The target is the DUF2188 domain-containing protein from Cupriavidus.

Target sequence: MTAPNIHVVLTAHNGWAVEVEGTDGATSHYPSLLEAVAAGEQKARLDGVELFIHGEDGAVRRHHDFRAKD

Starting nanobody, numbered sequentially along its chain: QVQLVESGGGMVQPGGSLRLSCAASGFTFSRYMMSWVRRAPGKGPEWVSYIDSGGSLTDYADSVKGRFTISRDNAKNTLYLQMNSLKPEDTALYYCARVISADGSFGFDIWGQGTQVTVSS

Here is the predicted structure of the unmutated complex.
Amino acid sequence: MTAPNIHVVLTAHNGWAVEVEGTDGATSHYPSLLEAVAAGEQKARLDGVELFIHGEDGAVRRHHDFRAKD
Amino acid sequence: QVQLVESGGGMVQPGGSLRLSCAASGFTFSRYMMSWVRRAPGKGPEWVSYIDSGGSLTDYADSVKGRFTISRDNAKNTLYLQMNSLKPEDTALYYCARVISADGSFGFDIWGQGTQVTVSS
């Protein structure tokens, strides 16, 4: 079983969240996109997974692949 | 060993331009968000700009927006800051810093030695 990918999404009321794929309860919230991206990149890097950064419209705008090569 | 080395500082007249460089070594540069931070004489550190690991998502402090441009070349392990329309208040020691997240807060775990920028007439 592989670790789940990570998403950065806009939340209601102009906050940002780091979400773990396949879970409702693993959401962390941030007041700015910068803070959410920093957290999301760090988690994706530590887990060795992909990070998807969504725009305000919900579409994926950026993708970073942190899967390590052995 | 992990190292960040800034260069490109100097003395320039108001309205002038400088380009700072930061050479990274000892870690996978392309996997980290990076930032420029400056320290003016007698003041604490002031965040200037950040750039995501891929180079496409950037932001700036209001005091430099429209005048400074952050960029990176992941193939060369180098971070850049293009500084235009320089003002005396931009006089500071400029640091390259590696971004980390701790407890939902934005922070920096690796710093360079800094490069001095002096804007005077």

All structures and binding outcomes here are computed predictions, and none has been measured.

What happens if the binder takes Y32N and S53F together? Its Tyr32, in CDR1, rests against the target's Arg45, while Ser53, in CDR2, hydrogen-bonds to the target's Glu41 through both backbone and side chain. Predicted binding is far weaker, and no reliable complex emerges. Losing an aromatic ring or replacing a small hydrogen-bond donor with a bulky group could each be responsible. The starting design remains the incumbent, the best design so far and the basis for the next candidate.

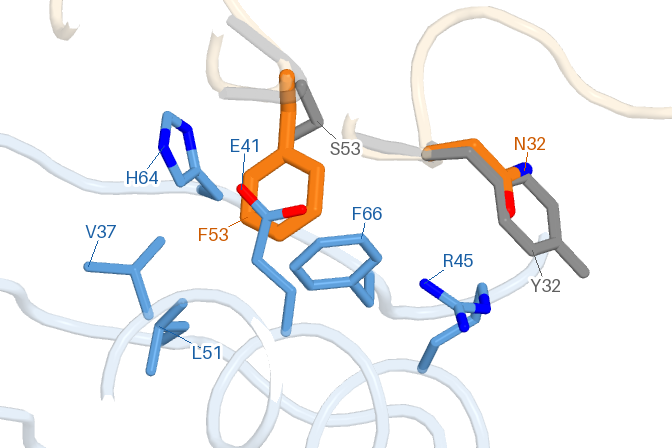
Y32N and S53F are overlaid on the earlier pose near target Glu41, Arg45 and His64, with old side chains gray, new ones orange and target residues blue. Throughout, dashed lines are the polar contacts of just the one model drawn; a bond that most other predictions lack is treated as absent in the text.

How does the binder fare with Y50K and L57T? In CDR2, Tyr50 lies against target Leu34, and Leu57 against target Leu33 and Val37. Computed binding goes down sharply, leaving no trustworthy pose. A charged lysine and a short, polar threonine are probably poor cover for this hydrophobic patch, though their effects cannot be separated.

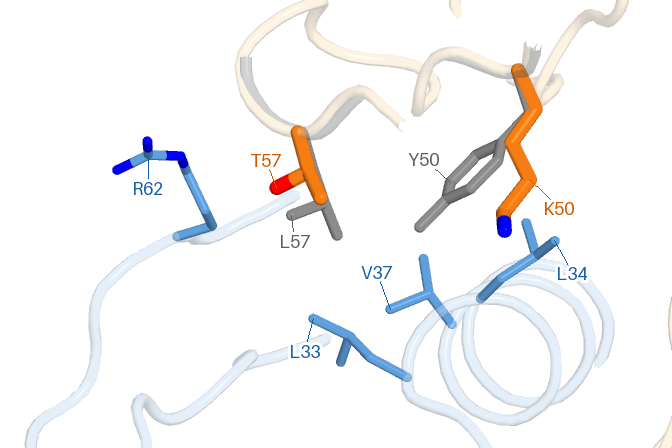
Y50K and L57T are placed on the earlier pose beside target Leu33, Leu34 and Val37.

What does S56Q do in CDR2, where the binder's serine touches and hydrogen-bonds to target Arg62? Predicted affinity is about the same, and the incumbent stays. Glutamine still leans on the arginine but makes no hydrogen bond, suggesting that this bond matters little or that the longer side chain compensates.

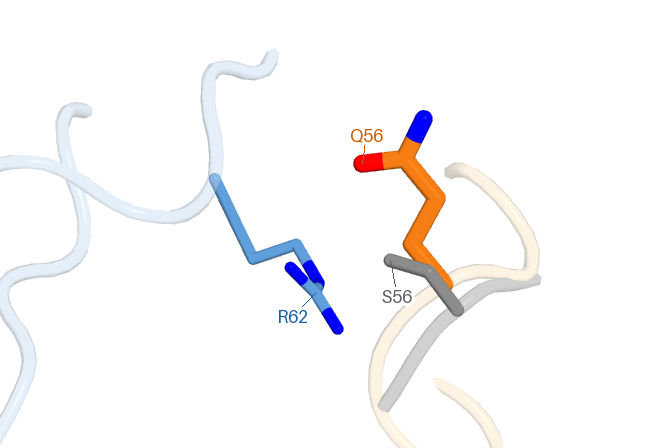
S56Q is shown with target Arg62.

How about D52W, in the same loop? The binder's Asp52 hydrogen-bonds to target His64 and sits near target Glu41, another negative charge. This candidate is predicted to bind better and becomes the incumbent. Trp52 hydrogen-bonds to Glu41 and nestles against the target's Val37, Ile53, Arg62 and His64. Binder Ser53 and Ser105 also gain hydrogen bonds to target His64 and Glu35, respectively. The indole likely helps by replacing charge repulsion with a donor and a broad nonpolar surface.

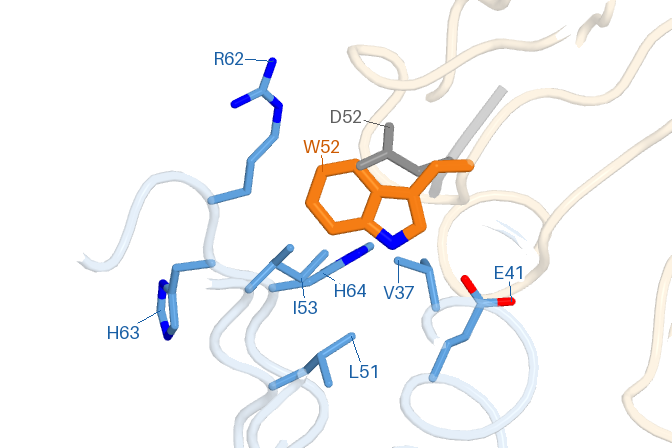
D52W is shown among target Val37, Glu41, Ile53, Arg62 and His64.

What follows from Y32A, which cuts the binder's ring beside target Arg45 down to a methyl group? Predicted affinity decreases greatly, and the binder cannot be placed with confidence. Because this mutation comes alone, it points to Tyr32 as important, perhaps because a flat ring makes a good resting surface for arginine.

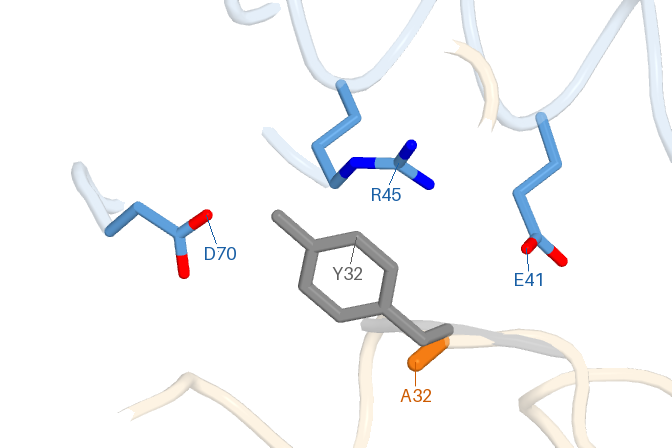
Y32A is superimposed on the earlier pose with target Glu41, Arg45 and Asp70.

Where do W52S and I100T lead? The binder's Trp52 bonds to target Glu41 and covers the surrounding surface, while Ile100, in CDR3, only grazes target Gln42. Predicted binding is much weaker, with no dependable pose. Serine cannot fill the space of an indole, which seems the likelier cause, but Thr100 may contribute.

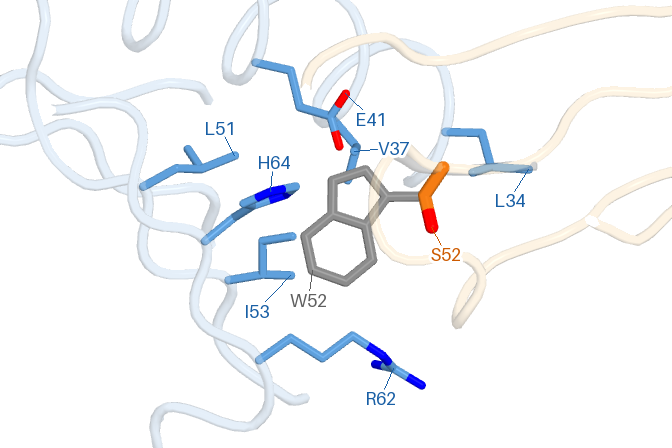
W52S is shown near target Val37, Glu41, Ile53, Arg62 and His64.

What comes of introducing two leucines, G54L and F106L? In CDR2, Gly54 scarcely reaches target His64, and in CDR3, Phe106 lies across the target's helical Leu34, Glu35 and Ala38. Computed binding goes up a great deal, and both mutations are carried forward. Leu54 now presses on His64, while Leu106 keeps only the Glu35 contact. Binder Trp52 slips off His64, and binder Arg31 and Ser105 lose their hydrogen bonds to the target's Phe66 backbone and Glu35. New packing at position 54 may outweigh these losses, although this pair alone cannot assign the credit.

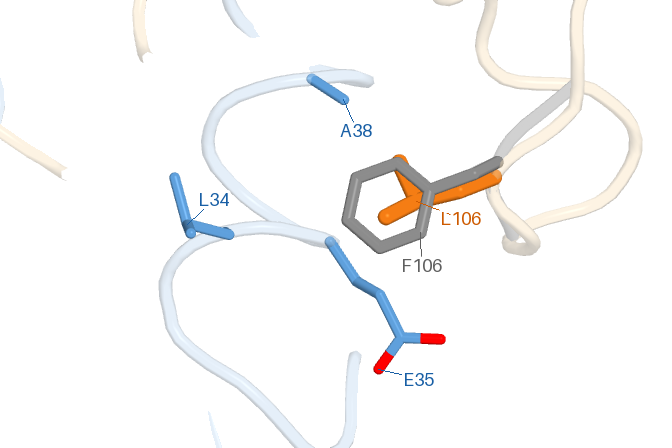
F106L is shown against target Leu34, Glu35 and Ala38.

What does a positive charge do in S53R? The binder's Ser53 currently hydrogen-bonds to both Glu41 and His64 of the target. The candidate is predicted to bind far worse, and no convincing complex forms. Arginine could in principle pair with glutamate, but it is probably too long for a site where serine already reaches its partners.

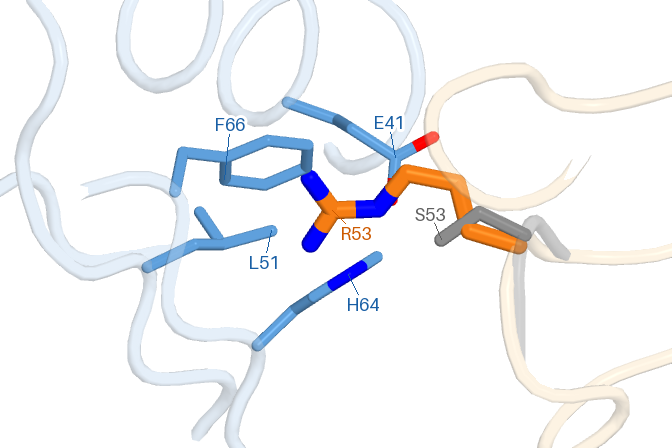
S53R is laid over the earlier pose near target Glu41, His64 and Phe66.

What if M33G and S56G remove two binder side chains? Met33, in CDR1, touches target Val37 and Ala38 and bonds through its backbone to target Glu41, while Ser56 hydrogen-bonds to target Arg62. Predicted affinity is higher, making this the new incumbent. Both glycines hold those hydrogen-bond partners through the backbone. Binder Trp52 regains target His64, framework Trp47 meets target Leu34, and binder Leu106 shifts from Glu35 to Leu34. Less bulk may let the surfaces settle together more closely.

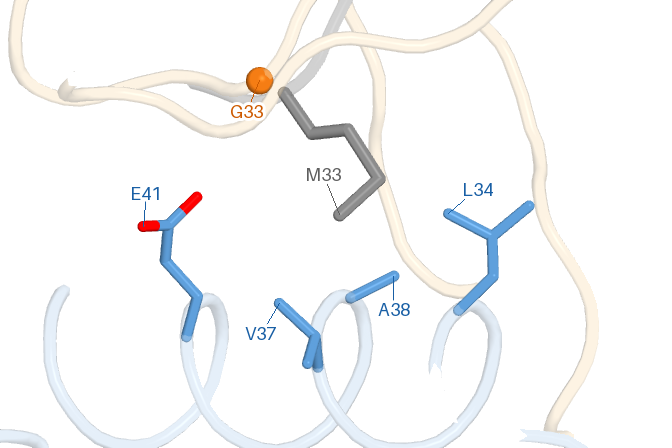
M33G is shown with target Leu34, Val37, Ala38 and Glu41.

How do G33M and D59Y play out together? The binder's Gly33 offers a backbone hydrogen bond to target Glu41, and Asp59, in CDR2, touches target Leu34. Computed binding goes down steeply, with no reliable pose to inspect. Added bulk might disturb the new fit, but methionine is accommodated at position 33 in earlier designs, so the cause is uncertain.

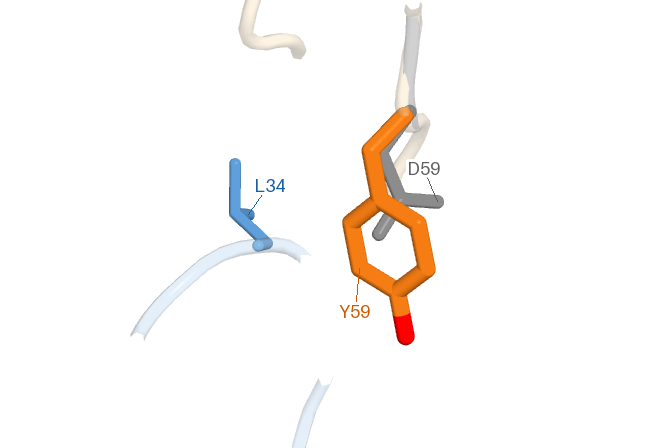
D59Y is overlaid on the earlier pose beside target Leu34.

What is the effect of L54G, which restores glycine where the binder's leucine rests on target His64? Predicted affinity is far lower. Gly54 hardly reaches the histidine, and binder Leu57 loses contact with target Arg62. This single reversal shows that Leu54 matters to the prediction, probably by covering His64 and helping to seat CDR2.

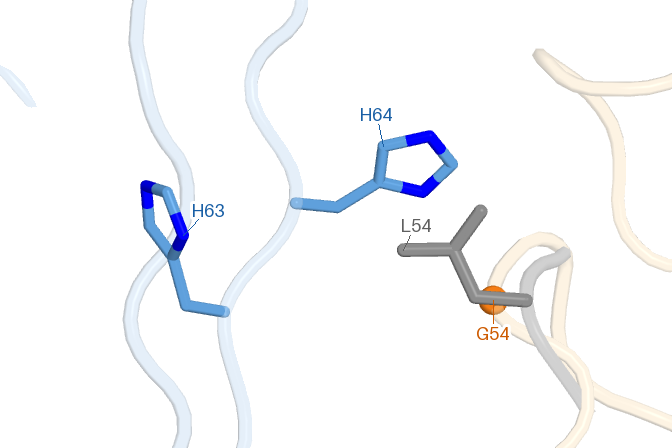
L54G is shown next to target His63 and His64.

What results from combining G33L with W52D? Both original binder residues hydrogen-bond to target Glu41, and Trp52 also lies along the target's strand residues Ile53, Arg62, His63 and His64. Predicted binding is much weaker. Leu33 touches target Ala38 and Glu41 without the backbone bond, while Asp52 keeps His64 but brings its negative charge near Glu41. Binder Trp47 and Leu57 lose their contacts with target Leu34 and Arg62. Repulsion and lost packing likely outweigh gains elsewhere, such as binder Arg31 bonding again to the target's Phe66 backbone.

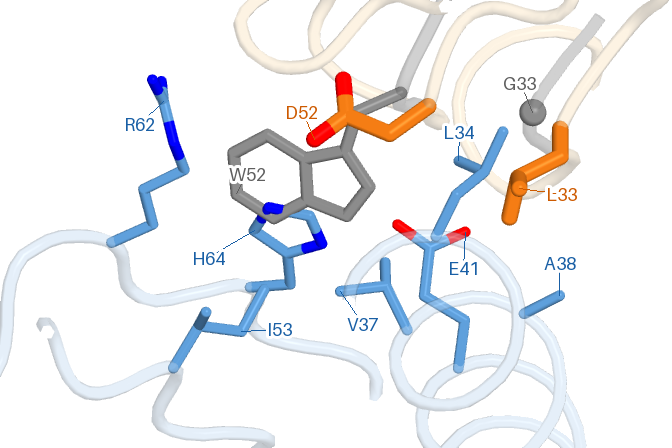
G33L and W52D are shown among target Ala38, Glu41, Ile53, Arg62 and His64.

And if W52D comes with S105K instead? The binder's Trp52 spans target Glu41 and the strands, whereas Ser105, in CDR3, merely brushes target Glu35. Predicted affinity decreases. Lys105 also just brushes Glu35, forming no salt bridge. Asp52 again faces a like charge, and binder Gly33 and Gly56 lose their backbone hydrogen bonds, so the contacts point mainly toward position 52.

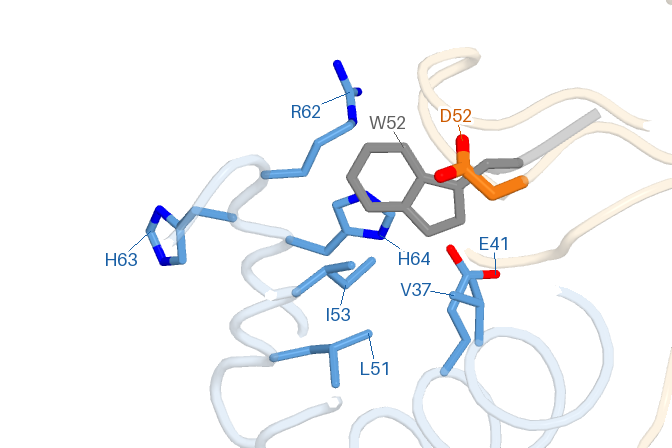
W52D is shown with target Glu41, Ile53, Arg62, His63 and His64.

How does S53R behave now that the binder has glycines at 33 and 56? Its Ser53 still links target Glu41 and His64 by hydrogen bonds. Once more computed binding goes down heavily, and the pose is uncertain. The same result in two backgrounds, along with the earlier pair containing Phe53, suggests that this site has little room for a large side chain.

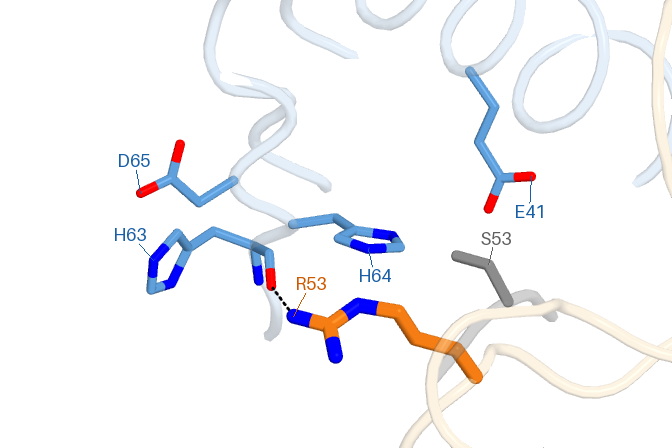
S53R is shown near target Glu41, His63, His64 and Asp65.

What do T28R and W52V bring? In CDR1, Thr28 hydrogen-bonds to Asp70 in a target loop, while binder Trp52 holds target Glu41 and the neighboring strands. The candidate is predicted to bind far worse. Arg28 only skims target Lys69 and Asp70, and Val52 touches Glu41 with no hydrogen bond or strand packing. Binder Tyr50 gains target Val37, but binder Ser101 loses target Ala38. Valine is probably too small to stand in for tryptophan, though losing the Thr28 bond may also count.

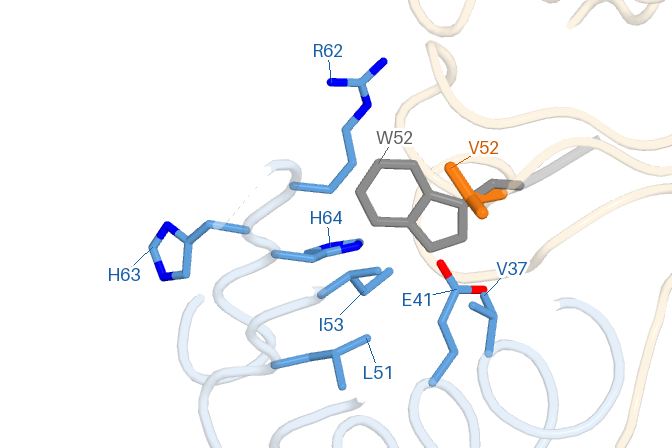
W52V is shown amid target Val37, Glu41, Ile53, Arg62 and His64.

How does the interface respond to Y32F and D59S? The binder's Tyr32 rests on target Arg45, and its Asp59 on target Leu34. Predicted binding is essentially unchanged, so the incumbent is kept. Phe32 preserves the arginine contact, while Ser59 almost loses the leucine. Taken with Y32A, this suggests that the ring at position 32 matters more than its hydroxyl.

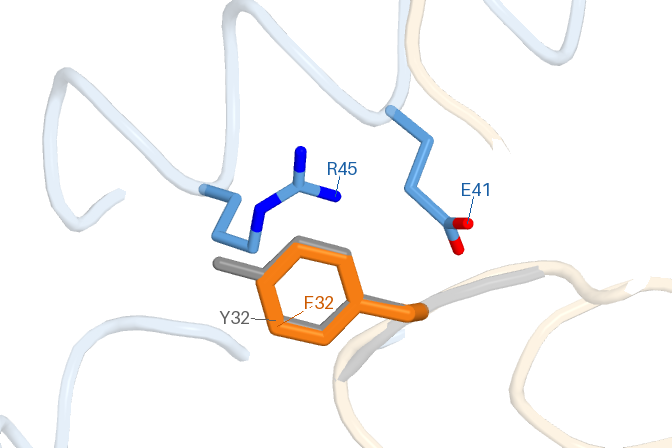
Y32F is shown beside target Glu41 and Arg45.

What does W52D do on its own, replacing the binder's indole between target Glu41 and the strands? Predicted affinity is lower. Asp52 touches target His64 and sits by the like-charged Glu41, and the backbone bonds from binder Gly33 and Gly56 disappear. Repulsion and lost packing are again the likely causes. The result resembles the pairing with S105K, so that lysine seems to do little, whereas the larger drop with G33L suggests that Leu33 carries its own cost.

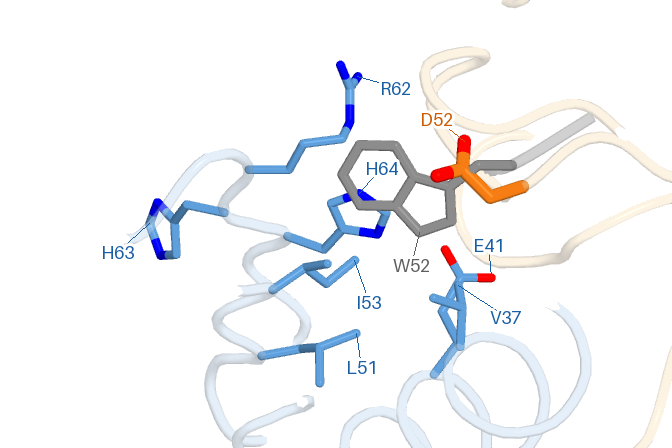
W52D is shown surrounded by target Val37, Glu41, Ile53, Arg62 and His64.

What about D59Y alone, where the binder's aspartate meets target Leu34? Computed binding holds about level, and the mutation is not adopted. Tyr59 keeps the Leu34 contact, and binder Leu57 picks up target Val37. Position 59 appears tolerant, so the earlier steep drop with G33M and D59Y probably reflects Met33 in that background, alone or in combination with the tyrosine.

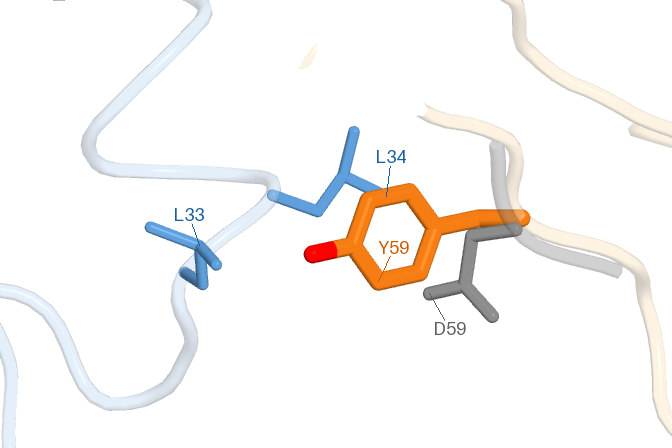
D59Y is shown with target Leu33 and Leu34.

The best design overall carries M33G, D52W, G54L, S56G and F106L. It is predicted to bind far better than the starting nanobody, with a confidently modelled interface.

Final sequence: QVQLVESGGGMVQPGGSLRLSCAASGFTFSRYGMSWVRRAPGKGPEWVSYIWSLGGLTDYADSVKGRFTISRDNAKNTLYLQMNSLKPEDTALYYCARVISADGSLGFDIWGQGTQVTVSS

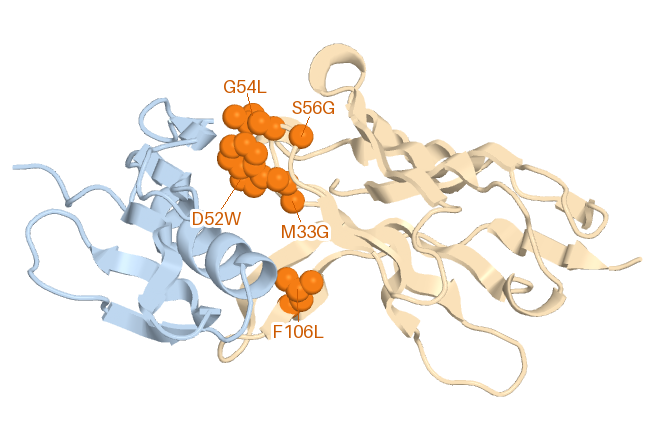
The whole final complex is shown with the target pale blue, the binder pale orange and the side chains that differ from the start as orange spheres.

Against this target, the predictions favor a CDR2 that satisfies the target's Glu41 while covering its strands. That means tryptophan at binder position 52 to donate a hydrogen bond and pack broadly, a small polar serine at 53 to link target Glu41 and His64, and leucine at 54 to cover His64. In CDR1 they favor an aromatic ring at 32 against target Arg45, and glycine at 33, whose gain comes together with glycine at 56.

Around this center, binder Thr28 and Arg31 engage target Asp70, binder Ser101 meets the target helix around Gln42, and binder Trp47, Tyr50 and Leu106 surround target Leu34, though no candidate isolates their contributions. Binder positions 56 and 59, and probably 105, allow some variety. The predictions argue against an acid or a small side chain at 52, bulk at 53 or in place of Gly33, removing the ring at 32 or the leucine at 54, and making positions 50 and 57 polar together.